# Substitutions in a minibinder against a Clostridium IrrE-like protein

The target is an IrrE N-terminal-like domain-containing protein from Clostridium. Its binding site is a largely hydrophobic strand surface bordered by loops and polar side chains.

Target sequence: MDNINIIVAKLINKYCTNDPFEIANEFGINTIMCPLGNIKGHYLIIANEKVFFINSDLSQIDKTIVCAAILGHTILYSDLTTFCLNLDFNKQIRQFIIELLDNIIL

Starting design, a helical 70-residue minibinder: MNQKEFQKRVDEIHKKYGNSEEAKLKVYELSYLLLKEAMEELAPDMSLEEIKKDPEKRKEIIDYVEQLLQ

Modelled complex:
Amino acid sequence: MDNINIIVAKLINKYCTNDPFEIANEFGINTIMCPLGNIKGHYLIIANEKVFFINSDLSQIDKTIVCAAILGHTILYSDLTTFCLNLDFNKQIRQFIIELLDNIIL
Amino acid sequence: MNQKEFQKRVDEIHKKYGNSEEAKLKVYELSYLLLKEAMEELAPDMSLEEIKKDPEKRKEIIDYVEQLLQ
């Protein structure tokens, strides 16, 4: 059963976009571009709010992929995880990114 | 801390720890410190519980951090 495919299709239909920055904004999630060196990105939970930190030195394509990865963690793992978001691209997150960004990722 | 100081500390972390798991944790902790310092600057009299209940203060804190990093 391919649950992630259905989840992503519902997101795209509900918000009429596959842009992860636009979807995060609809969730009320703030994104901050930050010079993180070799770290691609992570998110913090502070005062019960999520804040995405995305490495400002990445290409626009890579920023979009990182945002999709963090968004996937938020949606698939309902805040019960403590994952470090230095792009721990497990199988589910990679599938989420591919399904969301079909026309950007080869 | 401002963007120049944040960048300097990130560079120092990578110089000392490379691309190790220790570096990832240190950069994560530095990002947390950035938000914590913004909370201390803009909401010095508020607990985390009080900030949790105040969406306008949370937005103010995030906007402040964004300005520091631009």

All structures and binding effects described here are computed, not measured. Each step modifies the baseline, the best design so far.

## Step 1: Lys24Gln/Glu66Lys

Q: What does Lys24Gln/Glu66Lys do to the starting design?

A: The pair is predicted to stabilize the complex and enters the baseline. Binder position 24, in helix 2, still touches target Ile39, and position 66, in helix 4, still touches target Ile32. Contacts appear elsewhere with target Pro35 and Ala47, but neither substitution can be credited alone.

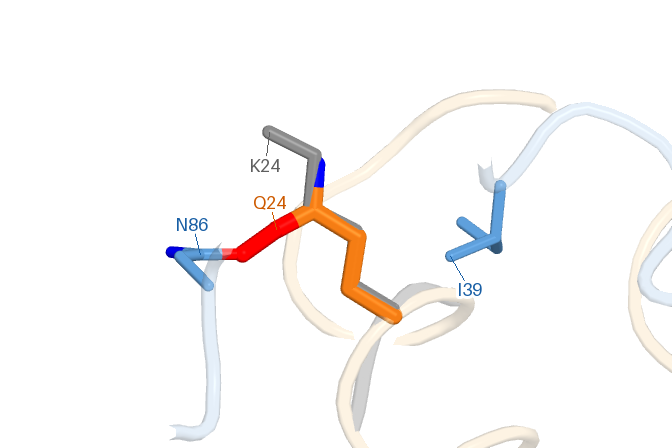
Lys24Gln near target Ile39 and Asn86, with the old side chain gray, the new one orange and target residues blue. In every panel, a dashed line is a polar contact in that particular model; only those that persist from model to model count as bonds in the text.

## Step 2: Leu69Met

Q: How does Leu69Met, at the end of helix 4, fare?

A: It gives a much better predicted binder and is carried forward. Both side chains rest against target Cys34, so flexible, unbranched methionine may simply fit that spot better.

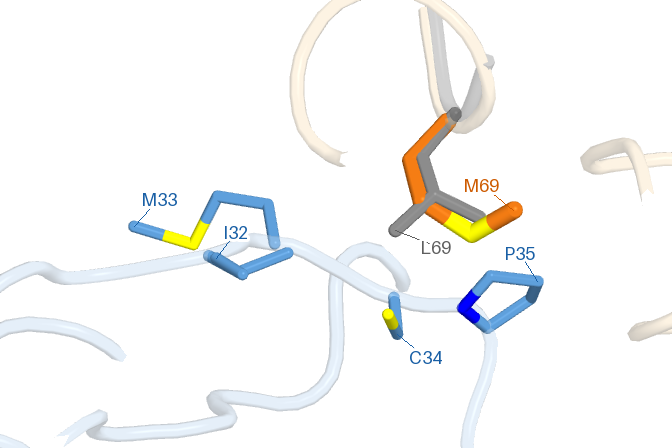
Leu69Met beside target Ile32 through Pro35.

## Step 3: Leu35Thr/Met69Tyr

Q: What follows from Leu35Thr/Met69Tyr?

A: The pair is predicted to be strongly deleterious. In helix 2, the smaller, polar threonine loses leucine's contacts with target Leu44 and Val51. Tyrosine brings a bulky ring against target Cys34 and Pro35. Either could be responsible.

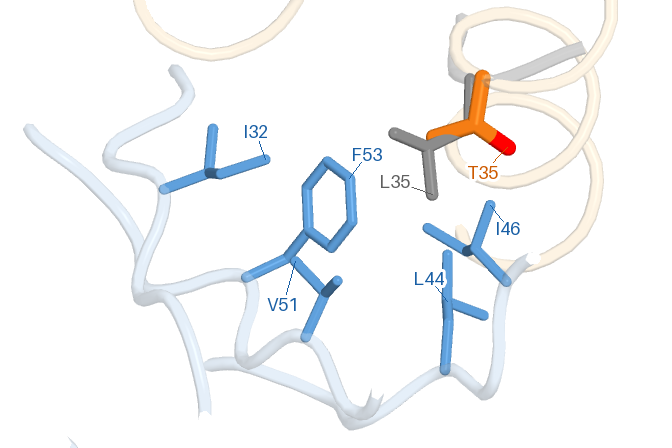
Leu35Thr facing target Leu44, Ile46, Val51 and Phe53.

## Step 4: Ile62Lys

Q: What happens with Ile62Lys in helix 4?

A: It is predicted to destabilize the complex greatly. Lysine retains contact with target Asn30 and Val51 and adds a salt bridge to target Glu49, which probably cannot repay the cost of placing a charge beside valine.

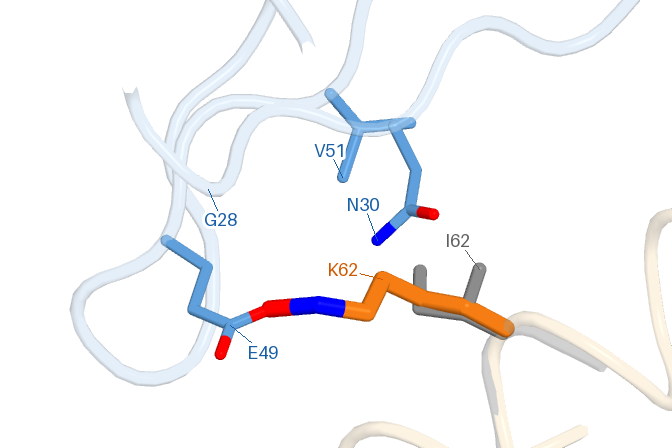
Ile62Lys with target Asn30, Glu49 and Val51.

## Step 5: Asn19Asp/Tyr32Lys

Q: How does Asn19Asp/Tyr32Lys compare with the baseline?

A: It is predicted to be neutral and is not kept. In the binder's loop, aspartate preserves the hydrogen bond to target Asn38. Lysine gives up tyrosine's contact with target Ile46 and only grazes target Leu44.

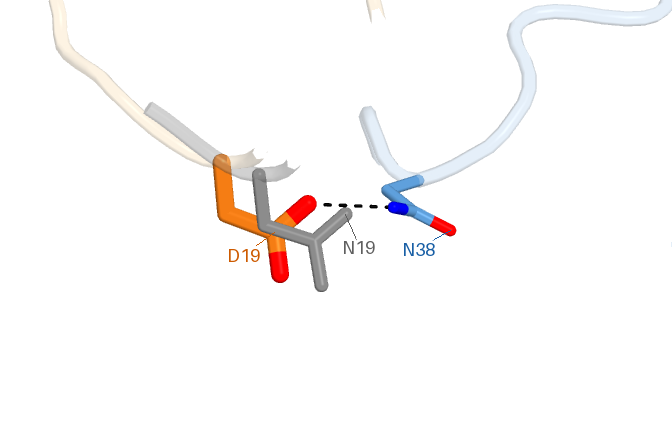
Asn19Asp beside target Asn38.

## Step 6: Asn19Leu/Ile62Thr

Q: What is the effect of Asn19Leu/Ile62Thr?

A: The result is a poorer predicted binder. Leucine cannot maintain the hydrogen bond to target Asn38. Threonine gains one to target Asn30 but leaves target Val51, consistent with a need for nonpolar bulk there, though the effects are not separated.

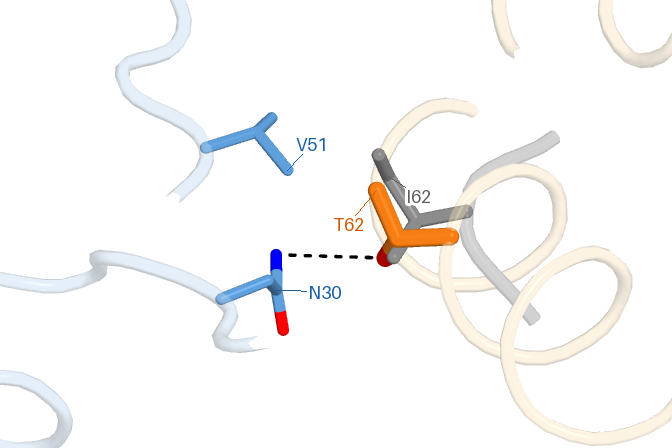
Ile62Thr near target Asn30 and Val51.

## Step 7: Leu35Glu/Ile51Tyr/Lys52Ile

Q: Where does Leu35Glu/Ile51Tyr/Lys52Ile lead?

A: The combination is predicted to be deleterious. Glutamate hydrogen-bonds to the backbone of target Ala47 but abandons target Leu44, Val51 and Phe53. In helix 3, tyrosine finds no steady partner, while isoleucine keeps lysine's neighbors. The whole binder shifts, obscuring individual effects.

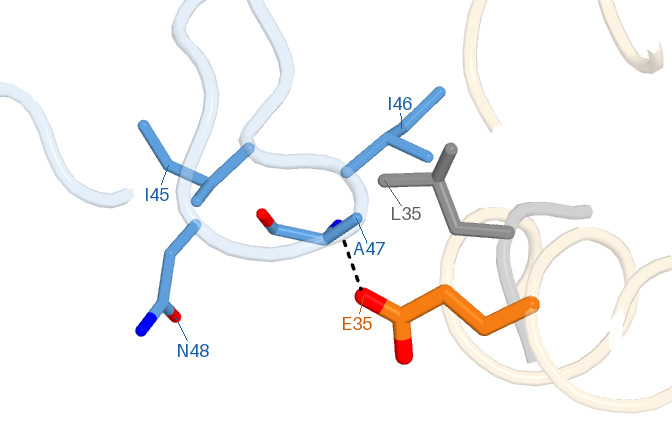
Leu35Glu near target Ile46 and Ala47, with the old binder overlaid on the new pose.

## Step 8: Tyr28Met/Tyr32Val/Leu35Val

Q: What comes of Tyr28Met/Tyr32Val/Leu35Val, all in helix 2?

A: Together they are predicted to be neutral, so the baseline stands. Methionine holds target His42 and Leu44, exchanging target Phe83 for Leu85. Both valines reach less of the strands than their predecessors, and the contacts do not explain why this is tolerated.

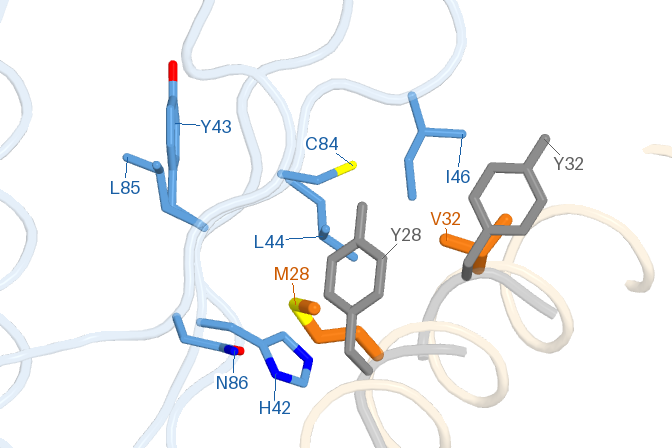
Tyr28Met/Tyr32Val with target His42, Leu44, Ile46 and Leu85.

## Step 9: Val27Met

Q: How does the design respond to Val27Met in helix 2?

A: It becomes a poorer predicted binder. Methionine still meets target Leu36 and Ile39, but binder Val10 loses target Leu36, and binder His14 loses its hydrogen bond to the target Asn38 backbone. The longer side chain may push helix 1 off this loop.

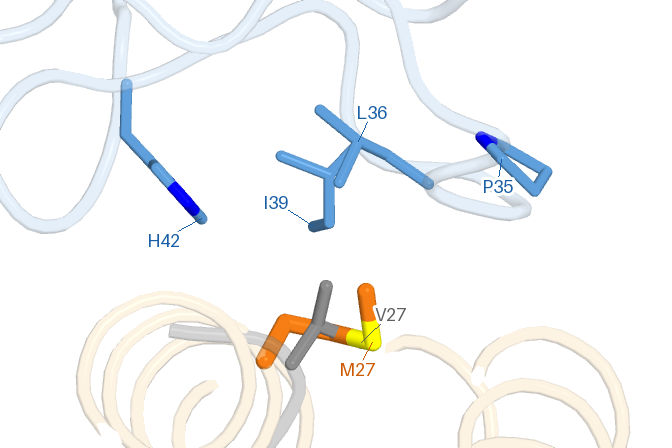
Val27Met against target Leu36 and Ile39.

## Step 10: Gln24Lys/Val27Ile/Ser31Val

Q: What does Gln24Lys/Val27Ile/Ser31Val do?

A: It is predicted to destabilize the complex severely. The binder cannot be placed reliably, so its new contacts are unknown. Valine lacks the hydroxyl with which binder Ser31 can hydrogen-bond to target His42, one possible cause among three substitutions.

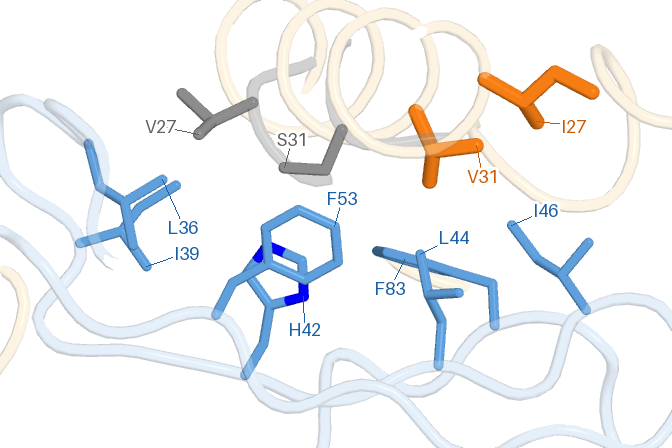
Val27Ile/Ser31Val with target Leu36, Ile39, His42 and Phe53.

## Step 11: Lys52Leu/Met69Trp

Q: How does Lys52Leu/Met69Trp perform?

A: This is a much poorer predicted binder. Leucine keeps target Ala47 but loses target Asn48. Tryptophan spreads from target Cys34 onto Pro35, as tyrosine does in step 3. Large rings may fit badly here, although neither is tested alone.

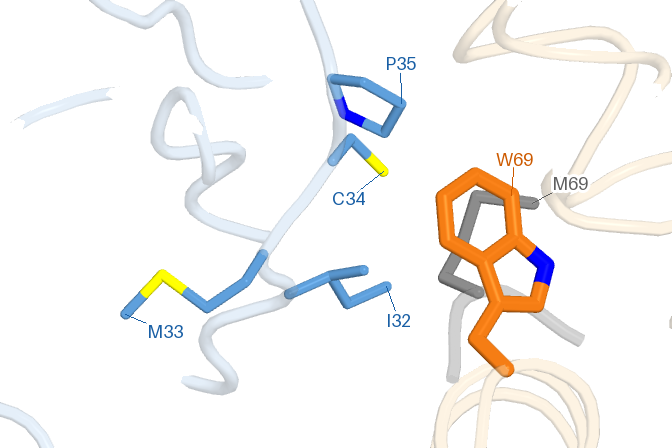
Met69Trp beside target Cys34 and Pro35.

## Step 12: Lys52Tyr/Val65Ser

Q: What results from Lys52Tyr/Val65Ser?

A: The predicted effect is neutral, and neither substitution is kept. Tyrosine adds a hydrogen bond to target Asn48, while serine in helix 4 nearly loses valine's contact with target Ile32. The gain and loss may cancel.

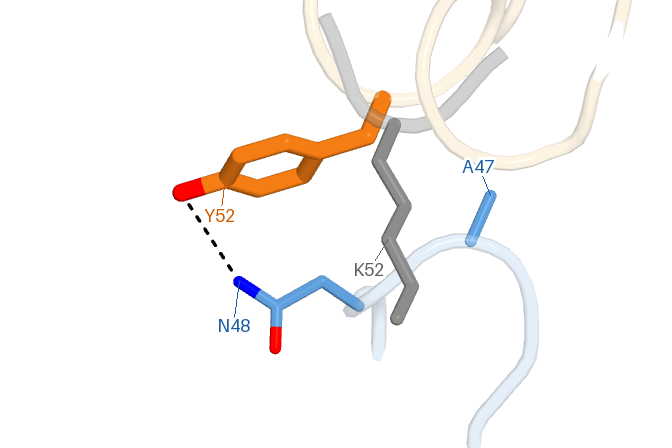
Lys52Tyr near target Ala47 and Asn48.

## Step 13: His14Tyr

Q: What about His14Tyr in helix 1?

A: It is predicted to be neutral, and histidine stays. Tyrosine loses target Ile39 but preserves contact with target Gly37 and the hydrogen bond to the target Asn38 backbone, suggesting that either polar ring can serve.

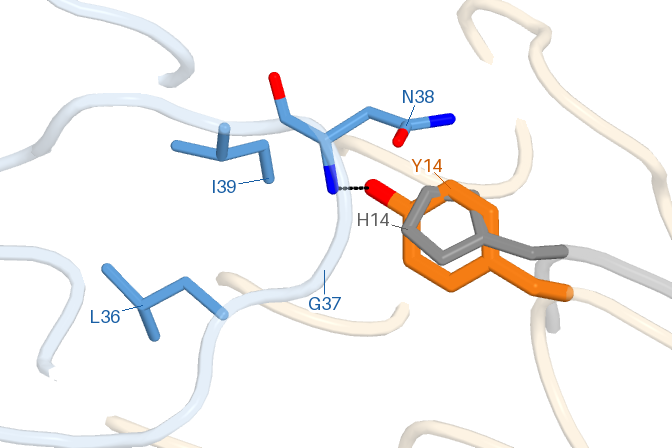
His14Tyr along target Leu36 through Ile39.

## Step 14: His14Leu/Leu35Val

Q: How does His14Leu/Leu35Val turn out?

A: The pair is predicted to destabilize the complex. Leucine forfeits the hydrogen bond to target Asn38, and valine falls short of target Leu44 and Val51. Binder Val35 is tolerated in step 8, making the lost bond a plausible cause, though the accompanying substitutions differ.

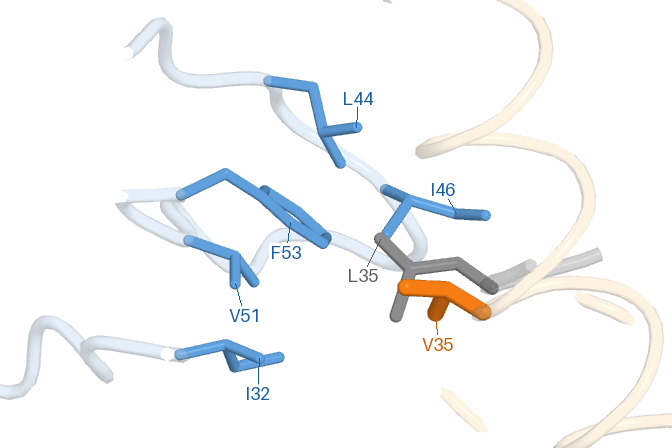
Leu35Val facing target Leu44, Ile46, Val51 and Phe53.

## Step 15: Val10Phe/Met69Leu

Q: What is the outcome of Val10Phe/Met69Leu?

A: It is predicted to be highly deleterious. No trustworthy bound arrangement emerges. Restoring leucine reverses step 2 and probably contributes, leaving the effect of phenylalanine, where valine touches target Leu36, uncertain.

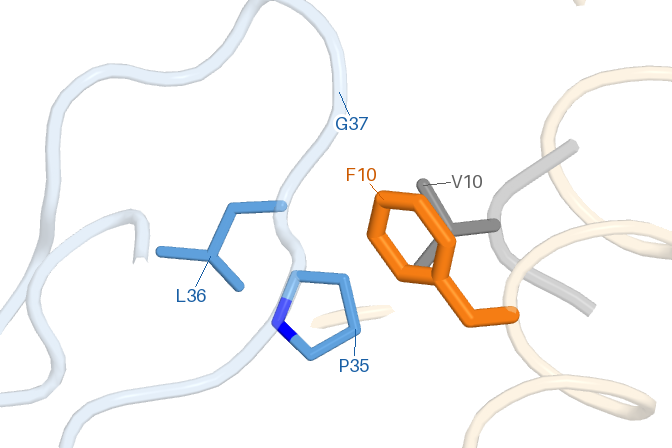
Val10Phe with target Pro35, Leu36 and Gly37.

## Step 16: Gln7Phe/Val10Leu/Lys52Ile

Q: How does Gln7Phe/Val10Leu/Lys52Ile compare?

A: A poorer predicted binder results. Phenylalanine keeps glutamine's contact with target Pro35, and leucine extends across target Pro35 through Gly37, but binder Phe6 loses target Leu36, perhaps through crowding. Isoleucine switches from target Ala47 and Asn48 to target Ile46 and Glu49, with no separable effect.

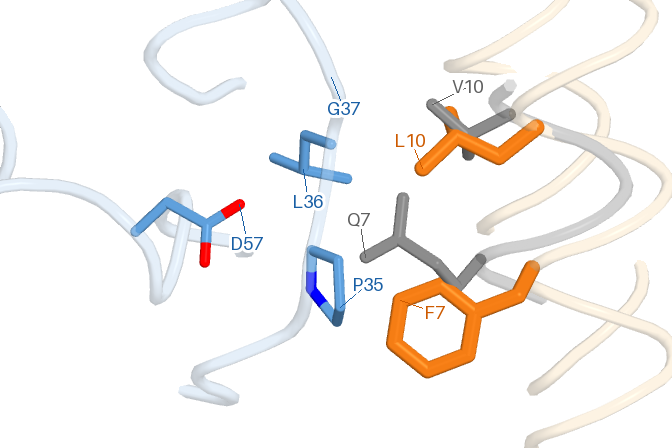
Gln7Phe/Val10Leu near target Pro35, Leu36, Gly37 and Asp57.

## Step 17: Gln24Met/Met69Glu

Q: What happens with Gln24Met/Met69Glu?

A: These are predicted to destabilize the complex sharply. Binder Met24 keeps target Ile39 and adds target Asn86. Glutamate leaves target Cys34 for Ile32 and Met33, hydrogen-bonding to the latter's backbone. A charge probably suits this nonpolar patch poorly.

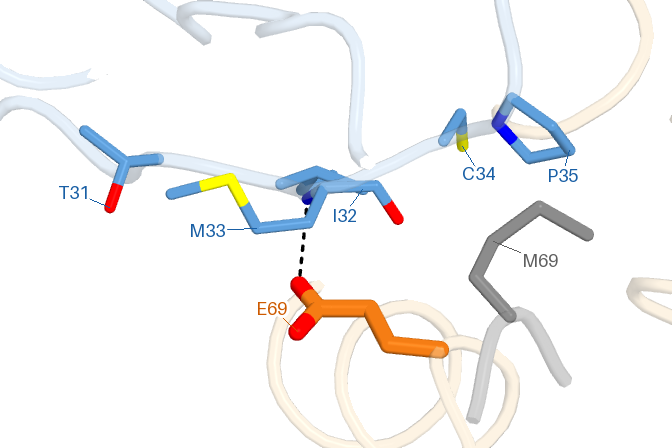
Met69Glu beside target Ile32, Met33 and Cys34.

## Step 18: Lys52Ile/Ile62Met/Lys66Asp

Q: What follows from Lys52Ile/Ile62Met/Lys66Asp?

A: The trio is predicted to be beneficial and joins the baseline. Isoleucine again moves onto target Ile46 and Glu49, methionine keeps a nonpolar side chain against target Asn30 and Val51, and aspartate, like lysine, only brushes the target. Binder Ile52 also occurs in two poorer predicted binders, and no single substitution can claim the gain.

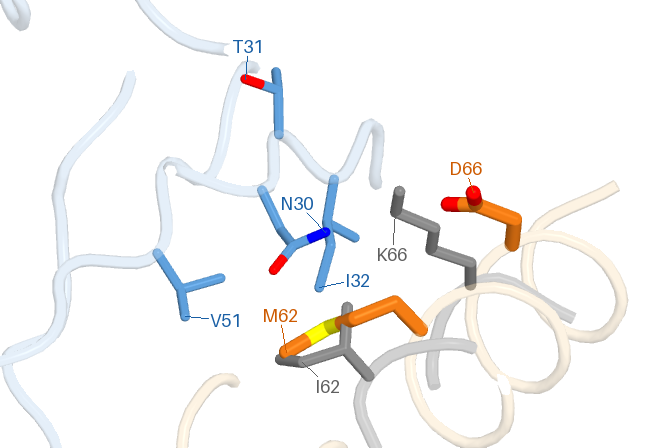
Ile62Met/Lys66Asp with target Asn30, Thr31, Ile32 and Val51.

## Step 19: Gln24Lys/Lys57Phe/Val65Leu

Q: How does Gln24Lys/Lys57Phe/Val65Leu fare?

A: It is predicted to be deleterious. Lysine hydrogen-bonds to target Asn86, binder position 57 still has no steady target contact, and leucine remains on target Ile32. Binder Leu35 trades target Val51 and Phe53 for Ile46, possibly reflecting a less favorable seating on the strands.

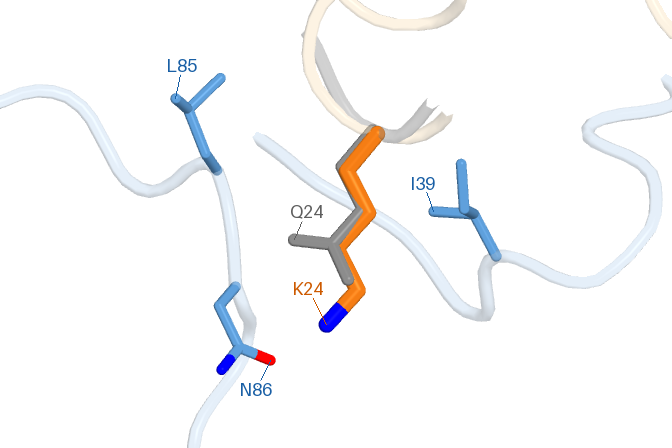
Gln24Lys near target Ile39, Leu85 and Asn86.

## The final design: Lys24Gln/Lys52Ile/Ile62Met/Glu66Asp/Leu69Met

The step 18 design is the best overall, a much better predicted binder than the start, with a confidently modelled interface.

Final sequence: MNQKEFQKRVDEIHKKYGNSEEAQLKVYELSYLLLKEAMEELAPDMSLEEIIKDPEKRKEIMDYVDQLMQ

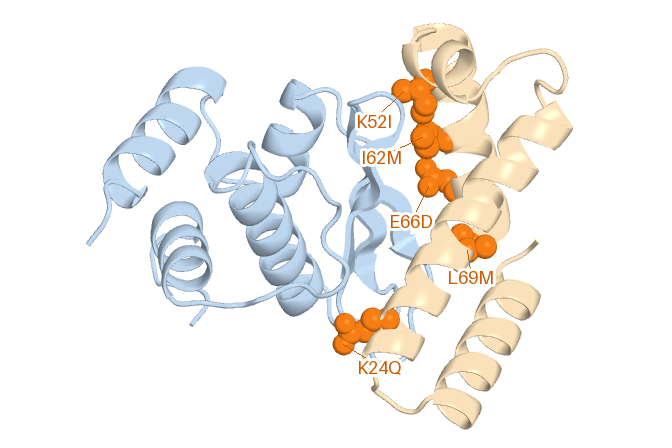
The final complex, with the target pale blue, the binder pale orange and side chains differing from the start as orange spheres.

## What this target wants from a binder

The predictions favor flexible, nonpolar side chains in helix 4. The clearest case is binder Met69 against target Cys34. Binder position 62 suits methionine or isoleucine beside target Val51, while Leu35 in the binder's helix 2 covers the neighboring hydrophobic strands.

Along the target loop from Pro35 to Ile39, they favor the binder's compact Val27, probably also Val10, and a hydrogen-bonding ring, histidine or tyrosine, at position 14. The best design also keeps hydrogen bonds from binder Asn19 to target Asn38 and from binder Ser31 to target His42. Its Gln24, Ile52 and Asp66 are supported only in combination.

The predictions argue against lysine at binder position 62 and methionine at 27. Less certainly, they disfavor rings or a charge at 69 and polar side chains at 35. An added salt bridge or hydrogen bond is not expected to make up for disturbing this hydrophobic surface.